# Nanobody interface changes against Metal-binding protein

Target, Metal-binding protein: MTSTSSSLNEKTDRDTAPGVVVYVCRSCRSEADPNADPRTGATLAQAAVALGQAEGVDVRSVNCLANCKRGLSAAVRSADGWSYMFGSLSEDDAADLLVGARLLSSAPDGLMPWRGRPDSLKRGLVARIPPLNFTEET

Starting nanobody, numbered sequentially along the chain: EVQLVESGGGLVQPGGSLRLSCAASGYTSSILFTGWYRQAPGKGREFVAAIFRSGRIYYADSVKGRFTISRDNSKNTVYLQMNSLRAEDTAVYYCAALYRRGLPKIYWGQGTQVTVSS

The predicted pose of the binder on its target:
Amino acid sequence: MTSTSSSLNEKTDRDTAPGVVVYVCRSCRSEADPNADPRTGATLAQAAVALGQAEGVDVRSVNCLANCKRGLSAAVRSADGWSYMFGSLSEDDAADLLVGARLLSSAPDGLMPWRGRPDSLKRGLVARIPPLNFTEET
Amino acid sequence: EVQLVESGGGLVQPGGSLRLSCAASGYTSSILFTGWYRQAPGKGREFVAAIFRSGRIYYADSVKGRFTISRDNSKNTVYLQMNSLRAEDTAVYYCAALYRRGLPKIYWGQGTQVTVSS
């Protein structure tokens, strides 16, 4: 008895980055192709959403992350850990966002590890944001 | 019209090799990436490898060192060389492409069966 039914465009039933959502700005333009239609940010967002559906990462397009002058832009948000804002991404960086999401999801200290982090998510780091209940002890 | 046609699947013994091809037609100059996913019976779809327009390449950890993705732009074709095949590599392999202009959506081929069995 085998029940297999899948649309190649349906989201996989496997969640490989639980507790993490990636948001990608669809309105950003890049310096490399500033007149692209659709915008380069929209291309990155659609690629990241499609790859997320294929690989079990929750990726969502958003209209703007208020960082378009340092685009392309994305955020990797954690329910219980630190959240990360990135700029200076290219349309080729969709898979790197998924890697970053999985790294953050599996990090026991809630921080995206530097070792293993894609270069785009090192160079492009704008900020990290503490968890909602963060309290500095010292 | 965008179409992807896979070929090169077949039956092979463990330790053997196969080379898959994915030939693209349509807006080939606008391809952002071409890649391979696989799905075994009763299992979820799994990423295998991708090559981006820039030449940037990704592999799933399970295939690193055994599989090689490459591209021939003159033929609009992407290849997956699969060496040291194992029984767990048995799956339908799907080519996937994203076009960056016009219709920026992922396109899928129909799949080619790879069976690794003694």
């Amino acid at each position: 008895m085998t029940s297999t039914s899948s649309s190649l465009n349906e989201k996989t039933d496997r969640d490989t980055a639980p507790g993490v959502v990636v948001y990608v700005c669809r309105s950003c333009r890049s310096e490399a192709d500033p007149n692209a239609d659709p915008r380069t940010g929209a291309t990155l967002a659609q690629a990241a959403v499609a790859l997320g559906q294929a690989e079990g990462v929750d990726v969502r397009s958003v209209n703007c992350l208020a960082n378009c002058k340092r685009g392309l832009s994305a955020a990797v948000r954690s329910a219980d850990g630190w959240s990360y804002m990135f700029g200076s991404l290219s349309e080729d960086d969709a898979a790197d966002l998924l890697v970053g999401a999985r790294l953050l999801s599996s990090a026991p200290d809630g921080l995206m590890p530097w070792r293993g982090r894609p270069d785009s998510l090192k160079r492009g780091l704008v900020a990290r944001i503490p968890p909602l209940n963060f309290t500095e002890e010292t | 019209e965008v179409q992807l046609v896979e070929s090169g699947g077949g039956l092979v013994q463990p330790g053997g090799s196969l080379r898959l091809s994915c030939a693209a037609s349509g807006y080939t100059s606008s391809i952002l990436f071409t890649g391979w996913y696989r799905q075994a019976p009763g299992k979820g779809r799994e990423f295998v490898a991708a090559i981006f327009r820039s030449g940037r390449i990704y592999y799933a950890d399970s295939v690193k060192g055994r599989f090689t993705i490459s591209r021939d732009n003159s033929k609009n074709t992407v290849y997956l060389q699969m060496n040291s095949l194992r029984a767990e590599d048995t799956a339908v392999y799907y080519c996937a492409a994203l076009y960056r202009r016009g219709l920026p959506k992922i396109y899928w081929g129909q799949g080619t069966q790879v069976t690794v069995s003694s």

Every structure and binding outcome described here was computed, and none was measured.

## The CDR3 tip and CDR2

R101G, in CDR3, was predicted to strengthen binding, and this mutant became the baseline. Arg101 had only grazed target Pro38, whereas Gly101 hydrogen-bonded through its backbone to target Gln46, against which binder Leu98 now also packed. Glycine's flexibility may have let the loop settle against the Gln46 helix.

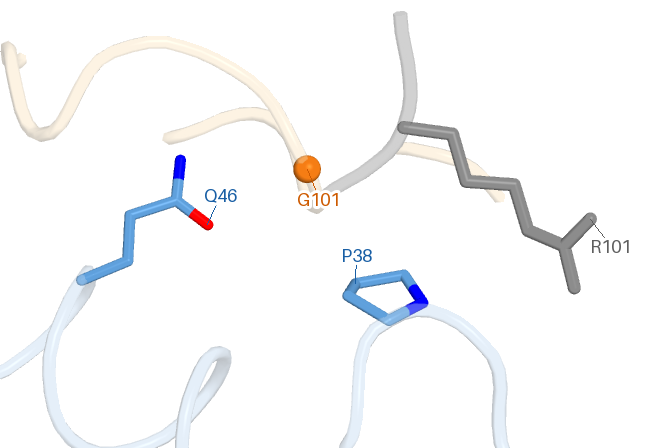
R101G near target Pro38 and Gln46, with the old binder overlaid on the new pose (old side chain gray, new orange, target residues blue). Dashes in these pictures mark polar contacts in a single prediction; the text goes by what most predictions agree on, which may be fewer bonds.

Y58F in CDR2 with I106W in CDR3 sharply weakened predicted binding, leaving no reliable pose. Tyr58 had hydrogen-bonded to target Asp96 and the Asp92 backbone, while Ile106 had rested on target Ala50 and Leu51. Phenylalanine lacks the bonding hydroxyl and tryptophan may have crowded the helix, so either could have been responsible.

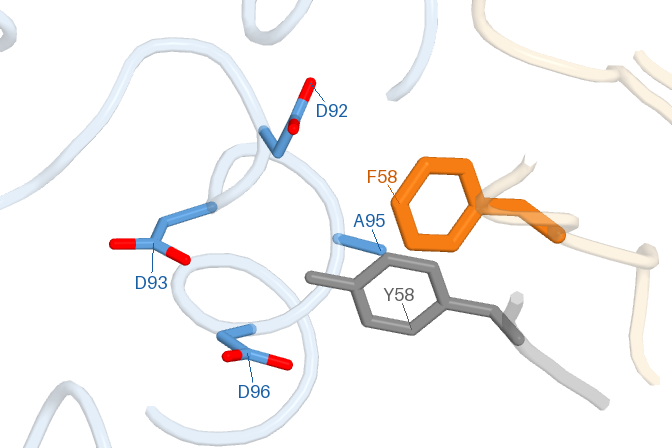
Y58F beside target Asp92, Asp93, Ala95 and Asp96.

The CDR2 pair R56K and Y58N was predicted to strengthen binding and joined the baseline. Lys56 kept arginine's salt bridges to target Asp93 and Asp96 and added packing on Asp92. Asn58 gave up the bond to the Asp92 backbone but still touched Ala95 and hydrogen-bonded to Asp96. Smaller polar residues may fit this acidic patch better, although the two contributions were not separated.

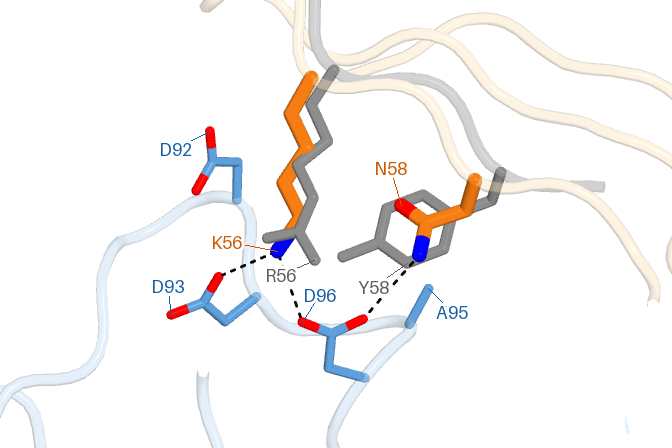
R56K and Y58N with target Asp92, Asp93, Ala95 and Asp96.

## The interface rim and the helix face

T28D in CDR1 with L103E in CDR3 left predicted binding about the same, and neither was kept. Binder position 28 had no stable contact in either form. Position 103 bonded to target Gln46 through its backbone, which glutamate could do as readily as leucine.

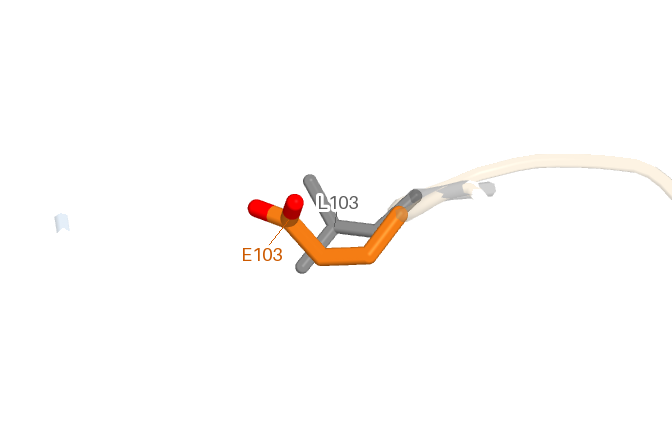
L103E, with no target residue near enough to be drawn.

N58L with I106M was predicted to weaken binding. Leu58 lost asparagine's hydrogen bond to target Asp96 and scarcely reached Ala95, while Met106 held target Ala50 but not Leu51. New bonds from binder Arg45 and Lys56 to the target backbone did not compensate. A hydrocarbon side chain beside a carboxylate was a plausible cause.

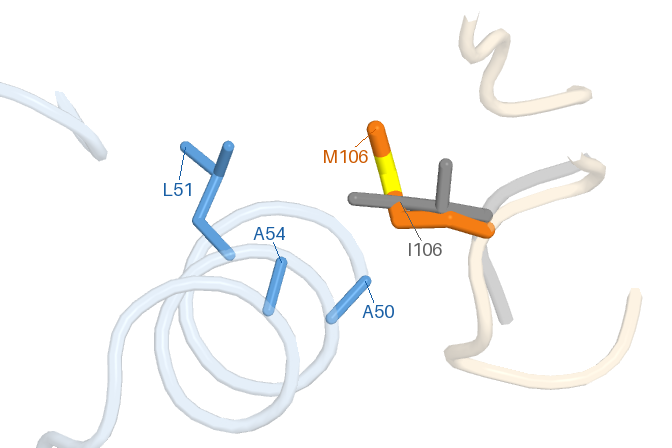
I106M near target Ala50, Leu51 and Ala54.

P104A, in CDR3, made no appreciable difference to predicted binding and was not retained. Proline had packed on target Gln46, Val49 and Ala50, and alanine kept the first two. The rigid ring therefore seemed dispensable.

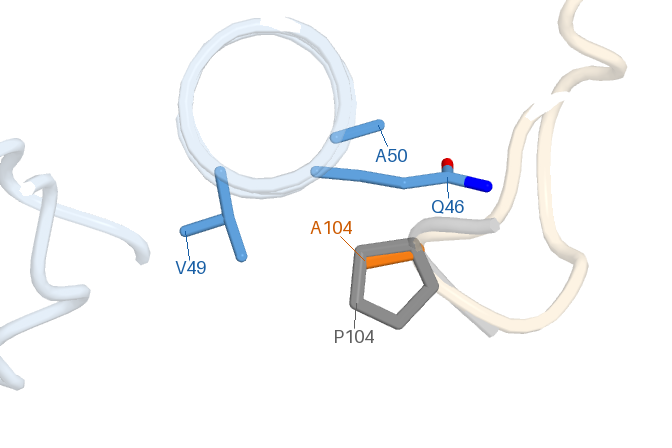
P104A against target Gln46, Val49 and Ala50.

L32M in CDR1 with L98R in CDR3 was predicted to weaken binding severely, and no dependable pose emerged. Leu32 had contacted target Thr43, and Leu98 had covered target Gln46, Ala47 and Ala50. The two alanines offer nothing to offset a buried arginine charge, though the methionine may also have contributed.

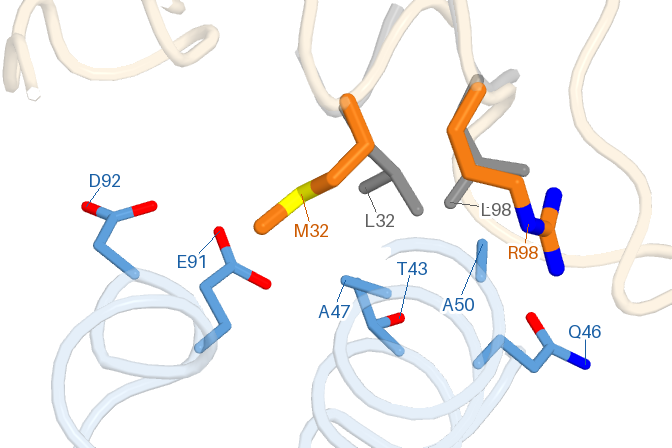
L98R and L32M with target Thr43, Gln46, Ala47, Ala50, Glu91 and Asp92.

With F33W, in CDR1, predicted binding was essentially unchanged, so the baseline stood. Tryptophan packed on target Leu51 as phenylalanine had. The pose shifted, apparently accommodating the larger ring without benefit.

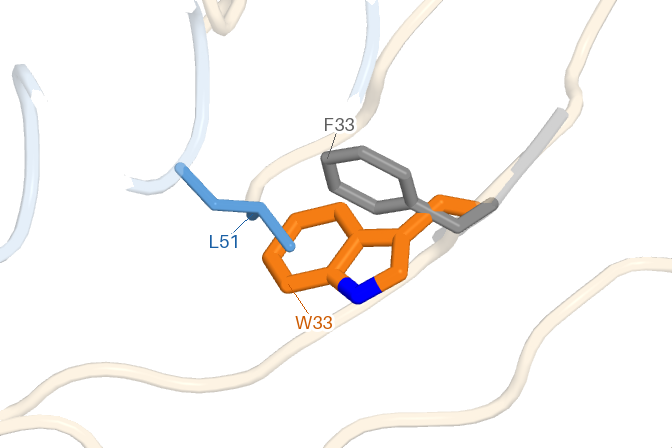
F33W beside target Leu51.

## The acidic patch and CDR1

R53Y with K56S, both in CDR2, greatly weakened predicted binding. Tyr53 made no lasting contact where arginine had paired with target Glu91. Ser56 packed on and hydrogen-bonded to target Asp92, but the salt bridges to Asp93 and Asp96 disappeared, as did the bond from binder Asn58 to Asp96. Neutral polar groups seemed a poor substitute for the two positive charges.

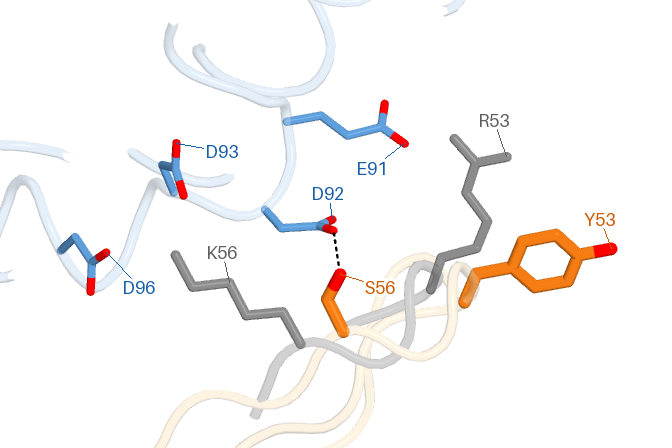
K56S and R53Y near target Glu91, Asp92, Asp93 and Asp96.

L32A with K56R was also predicted to weaken binding heavily, with no credible pose. Lys56 had paired with target Asp93 and Asp96, but so had arginine in earlier designs. Suspicion therefore fell mainly on Ala32, which may have been too short to replace leucine against target Thr43.

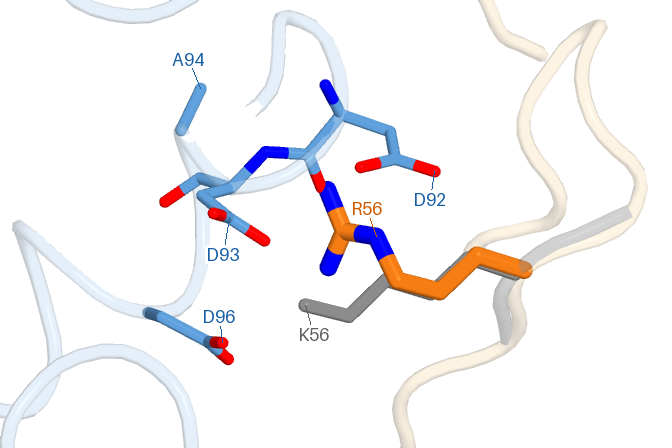
K56R overlaid on the earlier design's pose, with target Asp92, Asp93, Ala94 and Asp96.

Combining L32V with F33W produced a large predicted weakening of binding. Trp33 still packed on target Leu51, but Val32 only brushed Thr43, which leucine had packed against. Since F33W alone had been neutral, the shorter side chain at binder position 32 was the likely cause, at least alongside tryptophan.

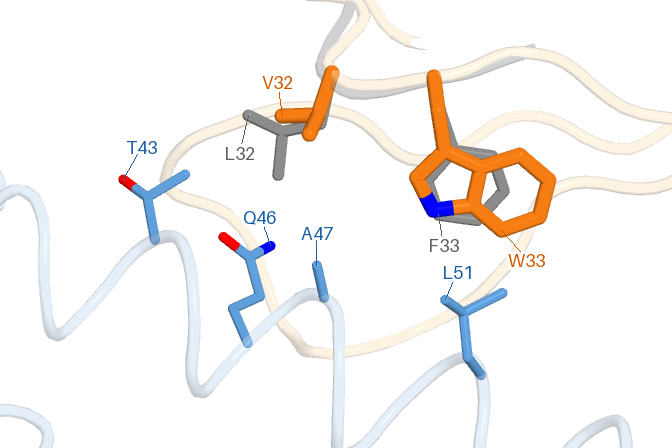
L32V and F33W with target Thr43, Gln46, Ala47 and Leu51.

## CDR3 along the helix

R100I with P104A had little net effect on predicted binding and was set aside. Ile100 packed on target Thr43, replacing arginine's hydrogen bond to the Pro38 backbone, and Ala104 kept only Gln46 of proline's three partners. As the pose shifted, binder Leu32 moved from target Thr43 to Glu91, and Leu98 left target Ala50. Isoleucine may have compensated by covering Thr43.

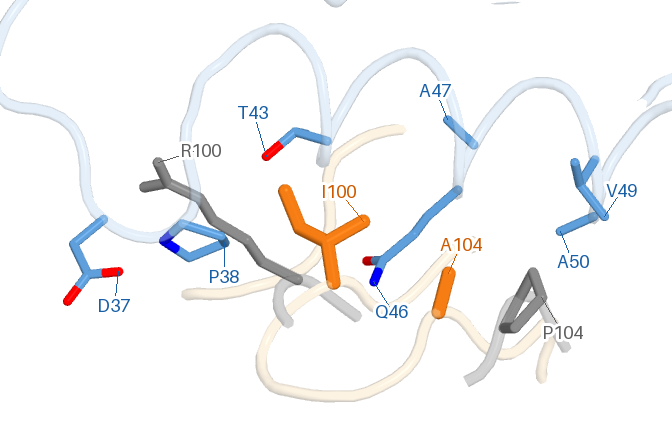
P104A and R100I near target Pro38, Thr43, Gln46, Val49 and Ala50.

F52I in CDR2 with L98N was predicted to weaken binding substantially. Ile52 kept target Asp92 but lost Ala95, and Asn98 exchanged leucine's packing on target Gln46, Ala47 and Ala50 for a hydrogen bond to Gln46. Binder Lys56 and Asn58 also lost contacts, while Phe33 and Ile106 gained some on the helix. Reduced nonpolar coverage at either changed position could explain the result.

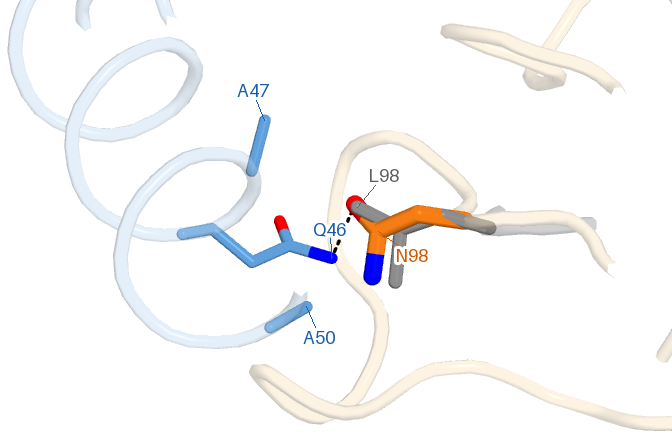
L98N facing target Gln46, Ala47 and Ala50.

Predicted binding held steady with I106V, which was not adopted. Valine stayed on target Ala50 but no longer reached Leu51. That contact thus appeared expendable, suggesting that N58L had mattered more than I106M in their shared mutant.

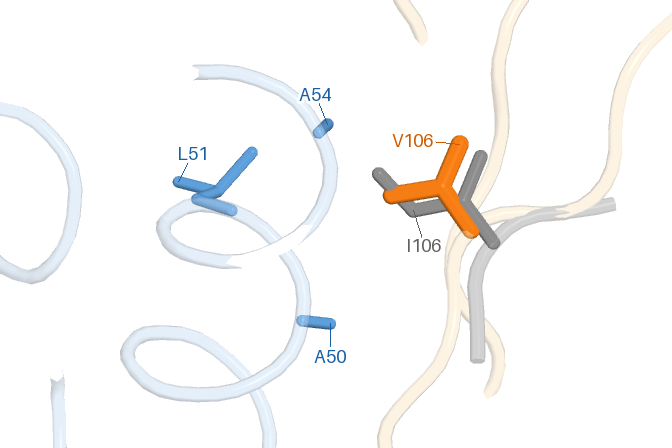
I106V near target Ala50, Leu51 and Ala54.

## Contacts across the three loops

F52Y with the CDR3 change K105N was predicted to weaken binding. Tyr52 stayed on target Asp92 but traded packing on Ala95 for a bond to its backbone. Asn105 packed on target Gln46, whereas lysine had just skimmed Ala50. The pose moved, and binder Asn58, Leu98 and Pro104 each lost packing, which may have outweighed new contacts from Arg45, Lys56 and Tyr94.

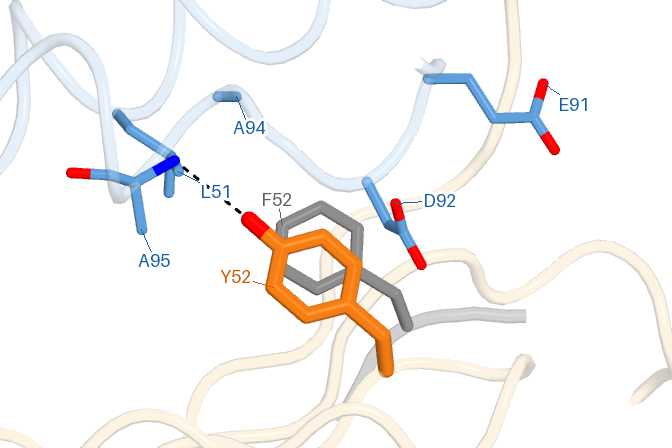
F52Y with target Leu51, Glu91, Asp92, Ala94 and Ala95.

F33E with the CDR3 change G102R weakened predicted binding drastically, and no pose could be trusted. Phe33 had packed on target Leu51, and the Gly102 backbone had bonded to target Gln46. A carboxylate is poorly suited to a leucine surface, but arginine might also have disturbed the loop.

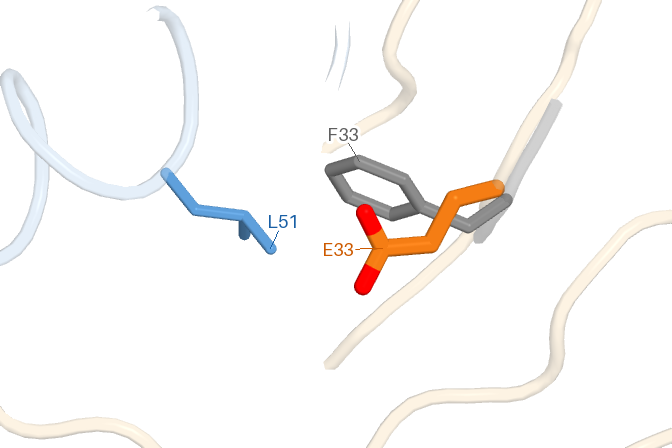
F33E overlaid on the earlier design's pose, beside target Leu51.

R53D with N58D was predicted to weaken binding. Asp53 faced target Glu91 and Asp58 faced target Asp96, so like charges replaced a salt bridge and a hydrogen bond. The repulsion probably outweighed contacts gained by binder Arg45, Lys56 and Tyr94.

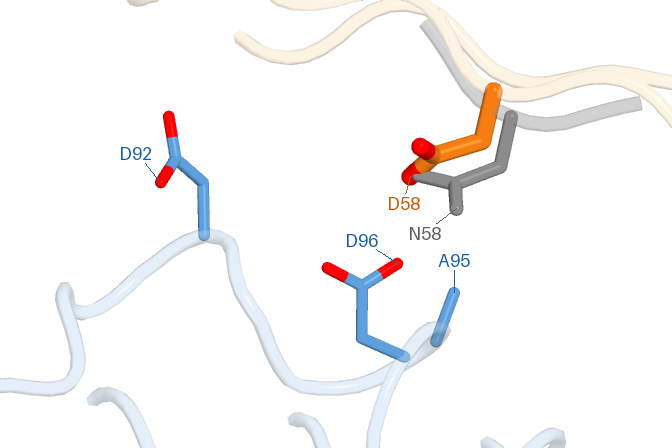
N58D near target Asp92, Ala95 and Asp96.

L32I with G102T was predicted to strengthen binding, and both changes entered the baseline. Ile32 kept leucine's contact with target Thr43 and added Gln46. Thr102 lost glycine's backbone bond to Gln46 and had no stable target contact. The wider packing of isoleucine was the more visible explanation, but threonine could have helped by shaping the loop.

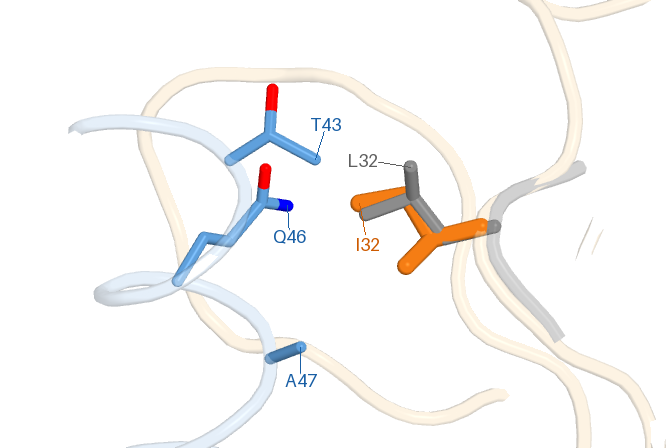
L32I against target Thr43, Gln46 and Ala47.

## The whole interface

The best design carried L32I, R56K, Y58N, R101G and G102T. It had a confidently modelled interface and was predicted to bind far more strongly than the starting nanobody.

Final sequence: EVQLVESGGGLVQPGGSLRLSCAASGYTSSIIFTGWYRQAPGKGREFVAAIFRSGKINYADSVKGRFTISRDNSKNTVYLQMNSLRAEDTAVYYCAALYRGTLPKIYWGQGTQVTVSS

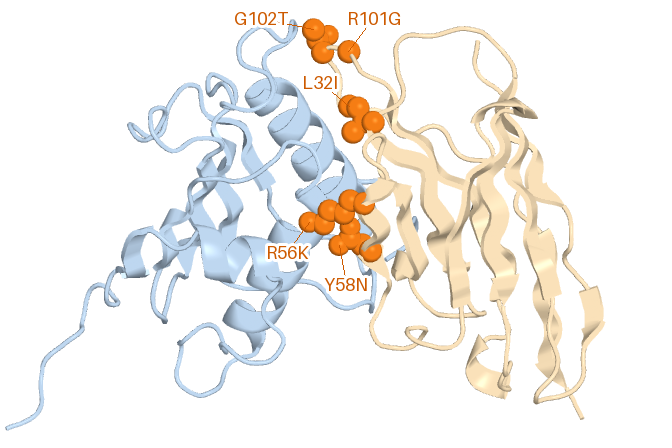
The final complex, with the target pale blue, the binder pale orange and side chains differing from the start as orange spheres.

The predictions favored nonpolar coverage of the target helix running from Thr43 to Glu55. This meant isoleucine or leucine at binder position 32 against Thr43, an aromatic ring at 33 against Leu51, and leucine at 98 over Gln46, Ala47 and Ala50. Target Gln46 also bonded to the backbone of binder Tyr99, Gly101 and Leu103, with glycine preferred to arginine at 101. Framework Tyr37, Phe47 and Trp108 covered target Ala54 and Glu55 but were never varied.

At the target's acidic patch, from Glu91 to Asp96, the predictions favored positive charges at binder positions 53 and 56, hydrogen-bonding Ser54 and Asn58, and Phe52 lying across Asp92 and Ala95. Binder positions 28, 100, 103 and 104 tolerated the changes tried, and 106 accepted valine.

Mutants fared worse in the predictions when they shortened binder position 32, placed polar or charged groups at 33 or 98, or removed or reversed the CDR2 positive charges. The same held when they replaced Phe52, removed the hydrogen-bond donor at 58, or put tryptophan at 106. These are the changes to avoid, although all came in pairs, so most individual effects remained inferences.